# A minibinder against small ribosomal subunit protein bS6

The binder covered a largely hydrophobic face of the β-sheet in bS6, a small ribosomal subunit protein from the Parcubacteria group. It also reached the edge of that sheet, nearby loops and a helix toward the target's C-terminus.

Target sequence: MQIYELGYLILPSLAEDRVLQAAEAIKSLVSANDGSVFAGEDPIKIDLAYTMSKTVGASKYVVNEAYIGWVKFELEPEKLGGVKVGVEKMNEVLRFLLIKAPKETSFTFTQSMKKALEVAEESSSPEAGVEEKVAVE

Starting binder, 70 residues: QNKNYKKMKFEIYVYNKKKGKILIKEVDAEYDIELDVYHYKDPEARGLAYLYKFGVSPKGVVIELKLIEQ

Co-folded model of the target and the binder:
């Protein structure tokens, strides 16, 4: 057994109950591959940093917002391909990312957004043990 | 000891409108080639890497990951 996180973006055009159904379907894909979900964050709507698109059949969805969520689970590495293929087949999923993660849940997208904003608004980088570097394009 | 992974290092930058591109942190990662899975070793930096990889950030904030080869 290994620990993985699957982060995902869901198309913003879905009604909220359909978004939750998609989130539950992702958890079911993990269970169907003999995995066990033990942590996660239900999807919340957020603005994207740039416009993204997805083509589903003849339809092209061009979006600047999405629902973002994640699940953390135990799974045998040999079974991860089944989860990956299952998520790839979900038309409501705009994007997903699989990473190997520690068991401890010390991360949320909300907290990471706040951290990024704090850094962007600070007049300088943290100084302790790290030299400040300013890149000019 | 037969690890099917590649060691990688990224630099994480956040753009400050007044100071330009600021280096925030270096992130060590392991990439499992067979599974197409990343393992970011710094849990604090993991969140910022996620935001970049998904193209998500606070409005007006630009995050960038720059691959550094060893």
């Amino acid at each position: 057994m290994q620990i993985y996180e699957l982060g995902y973006l869901i198309l913003p055009s879905l009604a909220e109950d359909r978004v939750l159904q998609a989130a539950e379907a992702i958890k079911s894909l993990v269970s169907a591959n003999d995995g066990s979900v033990f942590a996660g964050e239900d999807p919340i709507k957020i603005d994207l940093a740039y416009t993204m698109s997805k083509t589903v059949g003849a339809s092209k969805y061009v979006v600047n917002e999405a629902y973002i969520g994640w699940v953390k689970f135990e799974l045998e590495p040999e079974k991860l391909g089944g989860v990956k293929v299952g998520v790839e087949k979900m038309n409501e999923v705009l994007r997903f990312l699989l990473i190997k993660a520690p068991k401890e849940t010390s991360f949320t997208f909300t907290q990471s957004m706040k951290k990024a904003l704090e850094v962007a608004e600070e007049s300088s980088s943290p100084e302790a043990g790290v030299e400040e570097k300013v890149a000019v394009e | 000891q037969n690890k099917n992974y590649k060691k990688m290092k990224f630099e994480i930058y956040v753009y400050n409108k007044k100071k330009g591109k600021i280096l925030i942190k270096e992130v060590d990662a392991e990439y499992d080639i067979e599974l197409d899975v990343y393992h970011y070793k710094d849990p604090e930096a993991r969140g910022l890497a996620y935001l970049y990889k998904f193209g998500v950030s606070p409005k007006g904030v630009v995050i960038e990951l720059k691959l550094i080869e060893q």

At the start, the binder's helix laid Y50 and F54 on the sheet, its third strand paired with the backbone of target K100, and V14 and P58 rested on the target helix. Target residues are identified as such throughout, and all others belong to the binder.

Every structure was computed, and every outcome came from comparing modelled interfaces rather than from measurement. Each trial began from the best design so far, and only improvements were carried forward.

## The sheet face and its borders

Once K19H/K21M/K53I was introduced in trial 1, the predicted interaction weakened. K19 and K21 had only grazed the target's tail, whereas K53 had lain against target L97 and made a backbone hydrogen bond to target R95. That made K53I a plausible cause, but the substitutions were not separated and the variant could not be placed reliably.

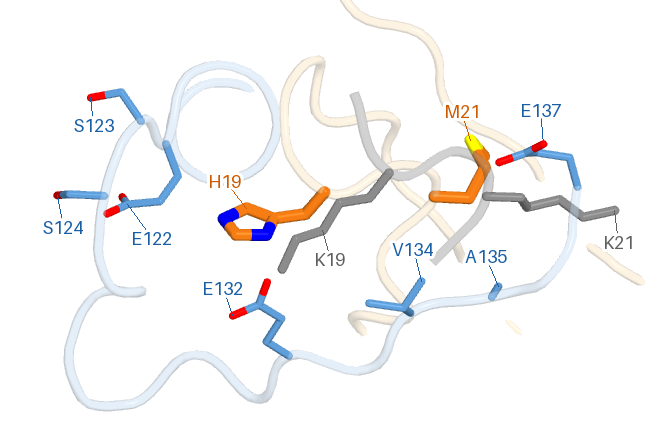
K19H and K21M near target S123, S124, V134 and E137, with old side chains gray, new ones orange and target residues blue. Dashes in these pictures mark polar contacts in a single prediction; some don't hold up in repeat predictions, and the text doesn't count them.

Against the starting design, L35K/Y40L/S57E likely won on binding in trial 2 and was carried forward. The binder shifted, and K35 loosened its hold on target P77 and L80, while position 57 stayed peripheral. L40 kept the contact with target I99 and added a backbone hydrogen bond to target K100, and Y38 added one to target L98. Better strand pairing may explain the gain, though no single substitution could be credited.

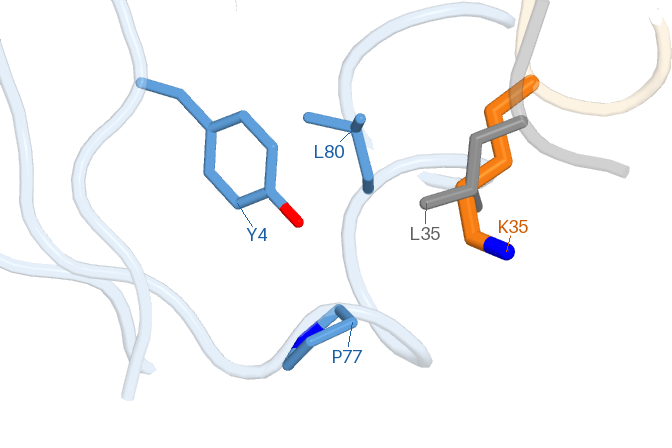
L35K beside target Y4, P77 and L80.

The V37M/Y50N/V61F variant of trial 3 was dropped, with far worse predicted binding. V37 had nestled against target Y4 and L98 through K100, while V61 had lacked a stable contact. Y50 had hydrogen-bonded to target E5 and covered target G7, W70, L97, I99 and F107. No dependable complex emerged, perhaps partly because asparagine is too short and polar to replace that ring.

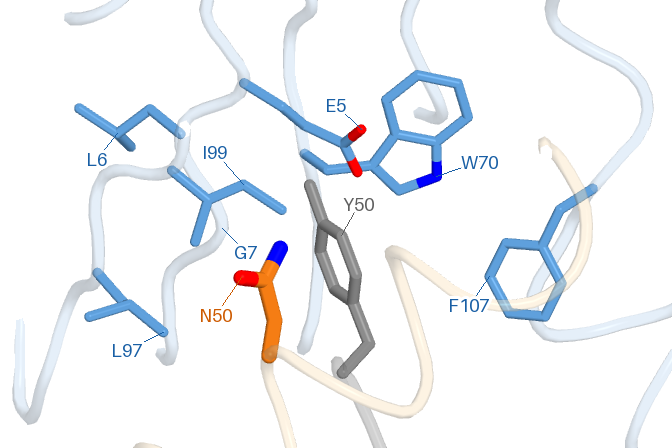
Y50N among target E5, G7, W70, L97, I99 and F107.

Carrying Y38L in trial 4, the binder was about unchanged in predicted binding, so tyrosine stayed. Leucine gave up packing on target L97 but kept the backbone hydrogen bonds to target L98 and K100, suggesting that the main chain mattered most here.

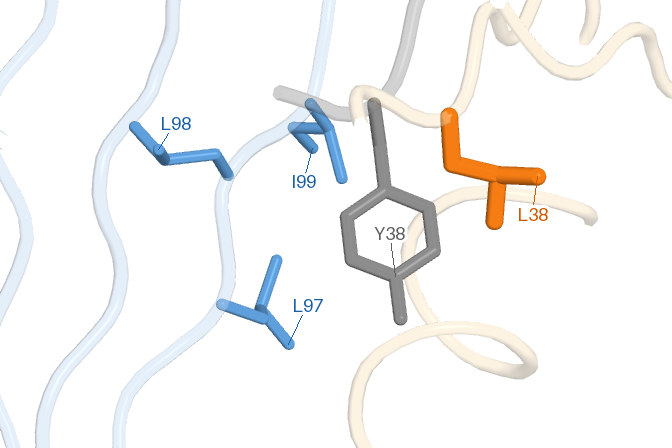
Y38L next to target L97, L98 and I99.

## The paired strands, adjoining loop and target helix

With H39Y/P43S installed in trial 5, the design was predicted to be a far superior binder, and both substitutions were kept. Y39 extended the histidine's contact with target K100 to target A101 and P102. Where proline had merely brushed target E104, S43 settled against target T105 and S106 and hydrogen-bonded to the latter's backbone. Both changes plausibly secured the loop leaving the sheet, one through a larger ring and the other through a hydrogen bond.

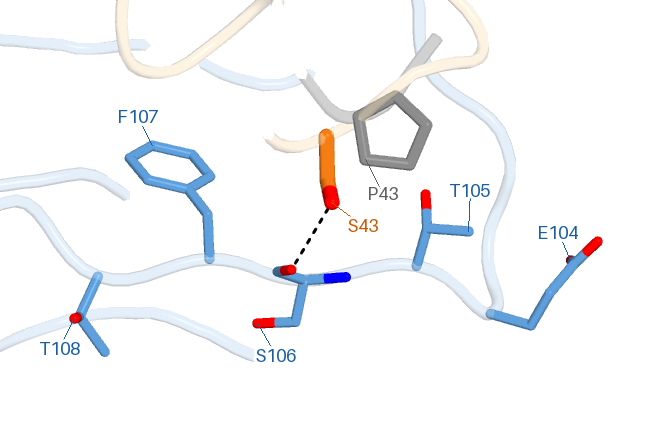
P43S alongside target E104 through T108.

Once V14R was introduced in trial 6, the modelled interaction weakened. Valine had fitted against target A116, V119 and A120, but arginine only skimmed target E121 and S124. The binder moved, and N16 lost its hydrogen bonds to the target helix. A long, charged side chain probably suited this small nonpolar patch poorly.

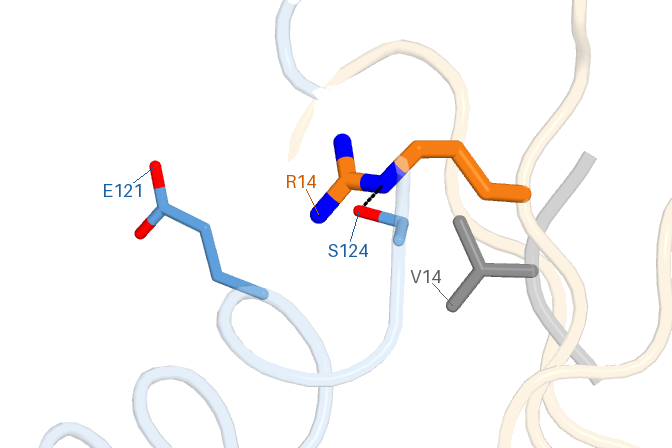
V14R near target E121 and S124, with the old binder laid onto the new pose.

Against the best design so far, L40W likely lost on binding in trial 7. Tryptophan preserved both the packing on target I99 and the backbone hydrogen bond with target K100, so the contacts did not explain the loss.

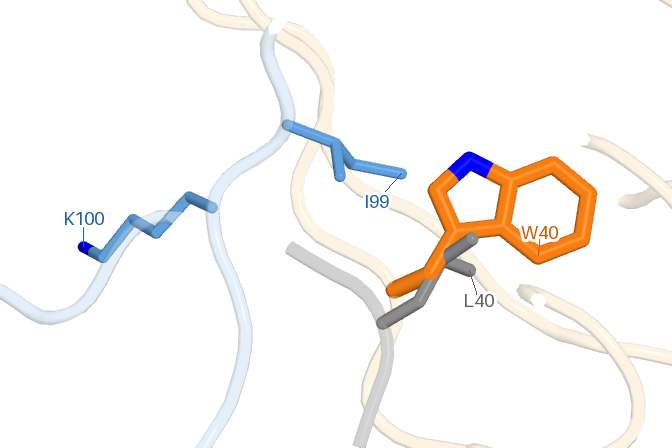
L40W beside target I99 and K100.

The Y38I variant of trial 8 brought no clear gain or loss in predicted binding and was set aside. The backbone hydrogen bond to target K100 persisted, as it had with leucine, again consistent with a position that worked mainly through its backbone.

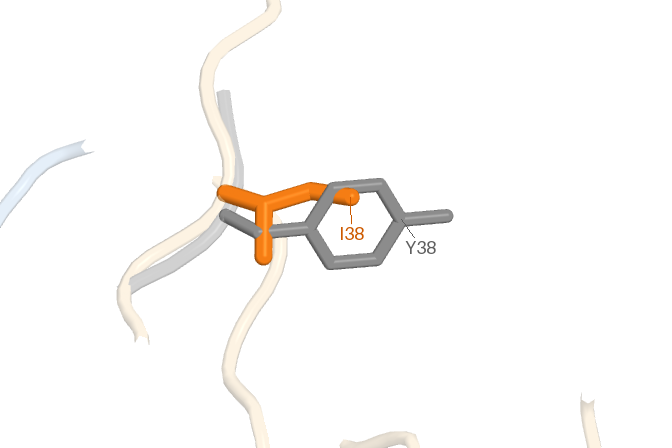
Y38I, with no target residue close enough to be drawn.

Carrying K18Y/V37I/R46Y in trial 9, the binder was severely impaired in predicted binding. K18 had been marginal, and V37 had touched target I99. R46 had formed a salt bridge with target E5, hydrogen-bonded to target T105 and leaned on target I99 and A101, despite the like charge of nearby target K72. Tyrosine cannot supply that salt bridge, a possible reason why the triple variant had no trustworthy placement.

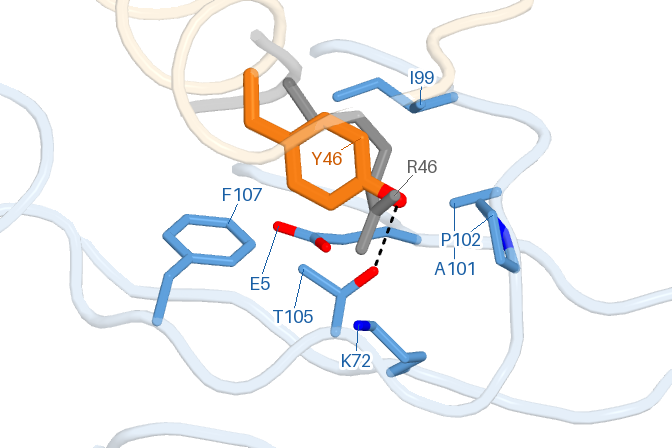
R46Y among target E5, K72, I99, A101 and T105.

With Y39I/R46Q/K53R installed in trial 10, the design was expected to be an inferior binder. In a shifted complex, I39 retained target K100 but lost target A101 and P102. Q46 hydrogen-bonded to target E5 and touched target F107, without the salt bridge or the bonds to target T105. R53 gained hydrogen bonds to target R95 and F96, but brought its positive charge close to that same arginine. Any of these changes could have contributed.

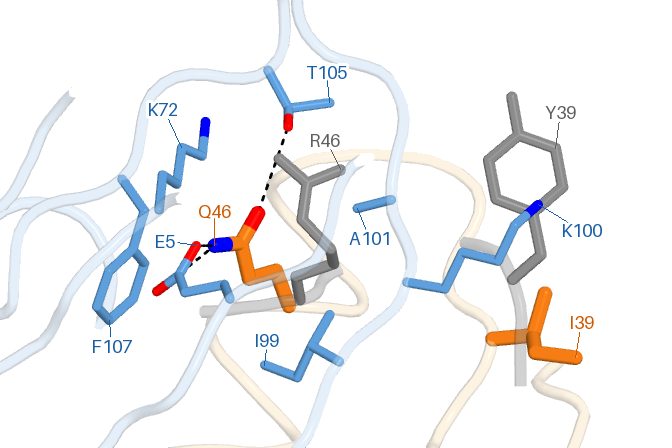
R46Q and Y39I near target E5, K100, A101, T105 and F107.

Once V14L/K41S was introduced in trial 11, the predicted interaction weakened sharply. V14 had sat against target A116, V119 and A120, while K41 had scarcely reached target P102 and T105. Leucine may have fitted the helix less well, but the binder's position became uncertain and serine's share was unknown.

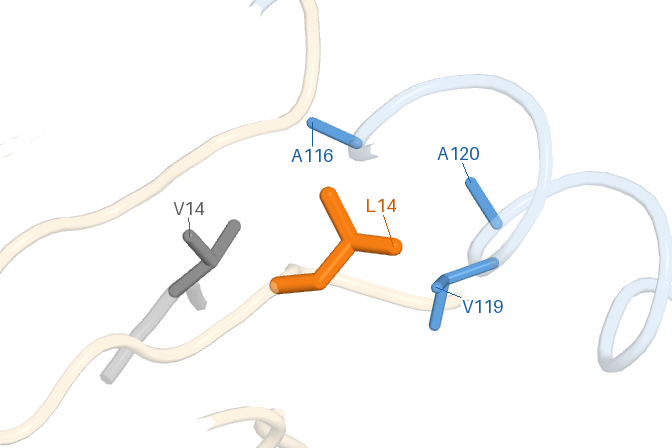
V14L facing target A116, V119 and A120.

## Around the binder's helix

Against the best design so far, E44K/R46L/L48H likely lost heavily on binding in trial 12. The substitutions reversed the charge beside target K115, removed the arginine linking target E5 and T105, and put a more polar residue near target S112 and A116. No convincing arrangement remained, so a role for the charge changes was only an inference.

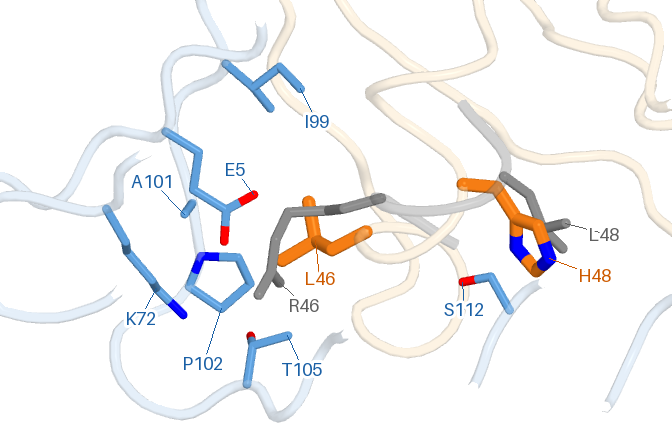
R46L and L48H near target E5, I99, T105 and S112.

The K41Y variant of trial 13 was dropped for worse predicted binding. Tyrosine packed against target P102, which lysine had only grazed, but V14 and I63 lost target A116, and L51 lost target F109. The local gain apparently failed to offset looser packing on the target helix.

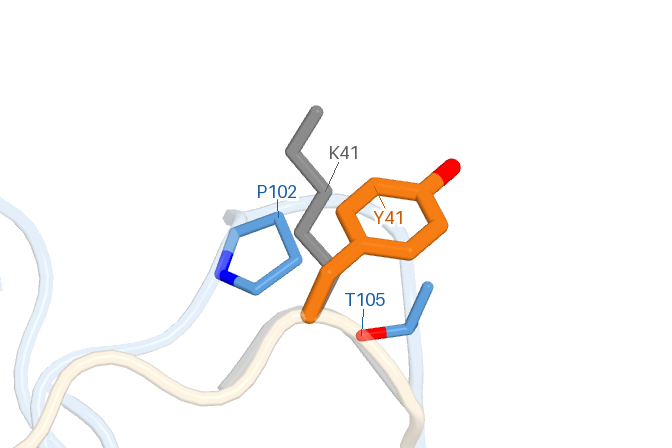
K41Y beside target P102 and T105.

Carrying Y15M/E44K/Y50I in trial 14, the binder was greatly impaired in modelled binding and could not be positioned reliably. Y15 had hardly met the target, and E44 had rested on target K115. Isoleucine lacks both the hydroxyl that Y50 had offered target E5 and the ring that had spanned target G7, L97, I99, F107 and F109. That loss probably mattered, but could not be separated from the charge reversal.

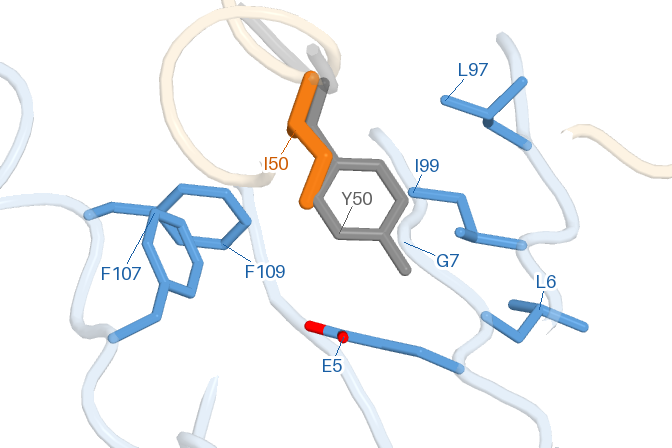
Y50I among target E5, G7, L97, I99, F107 and F109.

With L51T installed in trial 15, the design was predicted to be a poorer binder. Leucine had tucked against target F109, S112 and M113, whereas threonine found no lasting partner. The binder shifted, and V14 and N16 lost contacts farther along the target helix. Threonine was probably too small and polar for this site.

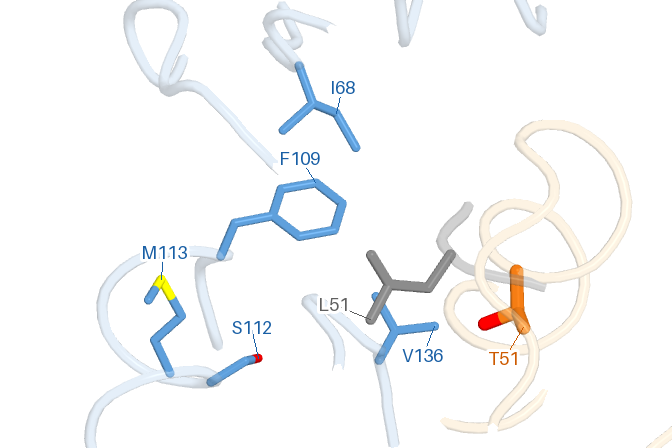
L51T near target I68, F109, S112 and M113.

Once E44K was introduced alone in trial 16, the computed interaction weakened greatly. Glutamate had lain against target K115, but lysine held no consistent contact, and in the shifted complex V14 lost target A116, V119 and A120. Repulsion between the lysines was a reasonable explanation. This substitution might by itself have accounted for the large losses in trials 12 and 14, which therefore said less about their other changes.

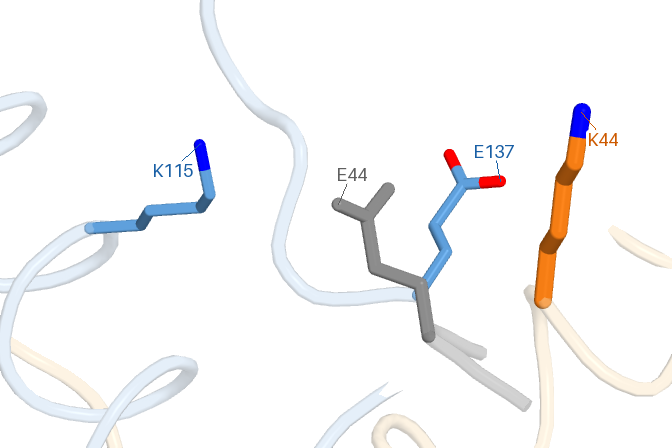
E44K with target K115 and E137.

## Along the target helix and the sheet edge

Against the best design so far, V14I/Y39T likely lost on binding in trial 17. I14 kept valine's partners, target A116, V119 and A120. T39 held target K100 but no longer reached target A101 and P102, and S43 lost its packing on target T105 and S106. Reduced coverage of that loop seemed the likelier cause, although D36 and E44 gained salt bridges.

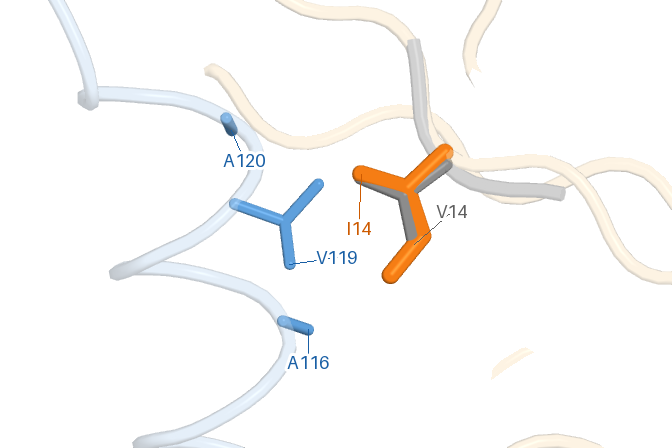
V14I facing target A116, V119 and A120.

The P58Y variant of trial 18 was kept, with better predicted binding. Proline had touched target M113, and tyrosine reached target L117 as well. Neighbouring E57 gained a backbone hydrogen bond with target D47, while N16 lost its bond to target V119. The ring probably covered more of the helix's hydrophobic face, and removing proline may have let the binder's loop adjust.

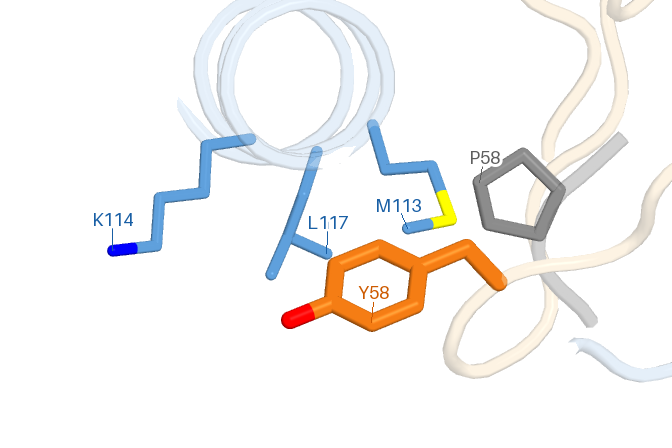
P58Y beside target M113, K114 and L117.

Carrying Y38V/R46Y in trial 19, the binder was badly impaired in predicted binding, with no reliable complex. Y38 had supplied a backbone hydrogen bond to target K100, which other aliphatic residues had preserved. Suspicion therefore fell mainly on losing the salt bridge from R46 to target E5 and its hydrogen bonds to target T105, although R46Y was never tried alone.

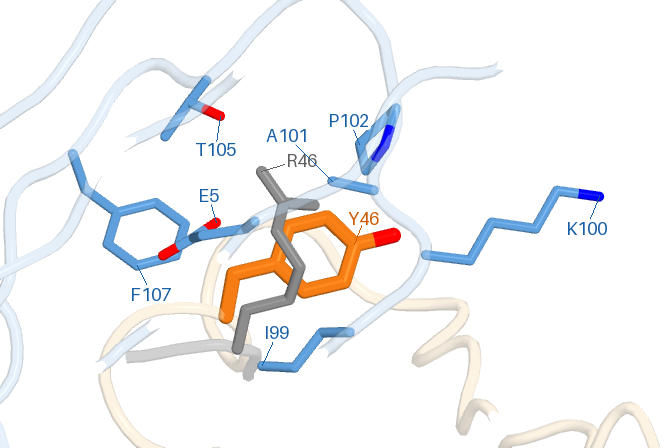
R46Y among target E5, I99, A101, T105 and F107.

## The whole interface

The best design overall came from trial 18 and carried L35K/H39Y/Y40L/P43S/S57E/P58Y. It was predicted to bind far better than the starting design, and its interface was modelled with confidence.

Final binder: QNKNYKKMKFEIYVYNKKKGKILIKEVDAEYDIEKDVYYLKDSEARGLAYLYKFGVEYKGVVIELKLIEQ

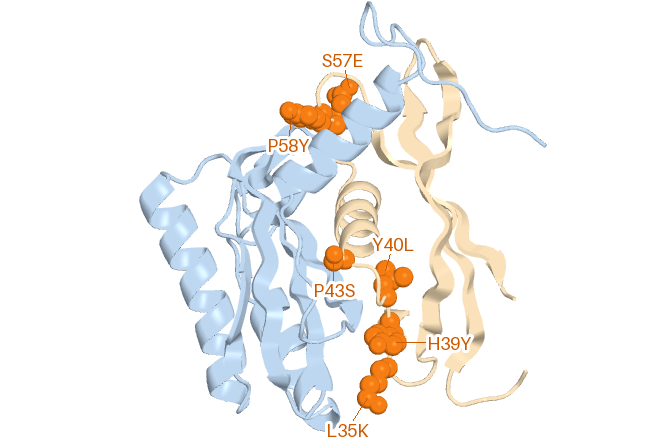
The final complex, with the target pale blue, the binder pale orange and side chains that differ from the start as orange spheres.

The predictions favored a binder that covered the sheet while holding the adjoining loop and helix. Aromatic Y50 and F54 occupied the sheet face, and Y50 and positively charged R46 both engaged target E5. Every variant replacing R46 or Y50 fared worse, though always with other substitutions present, and the case for F54 rested on contacts alone. At the sheet edge, positions 38 and 40 paired with the target backbone. Position 38 tolerated tyrosine, leucine or isoleucine, while position 40 did better with leucine than tryptophan. The target loop was best served by aromatic Y39 together with small, polar S43.

Along the target helix, the predictions favored compact, nonpolar valine at 14, leucine at 51, tyrosine at 58 and glutamate at 44 opposite target K115. They argued against lysine at 44, arginine at 14 and threonine at 51, and against tyrosine at 41, where a new local contact came with lost packing elsewhere.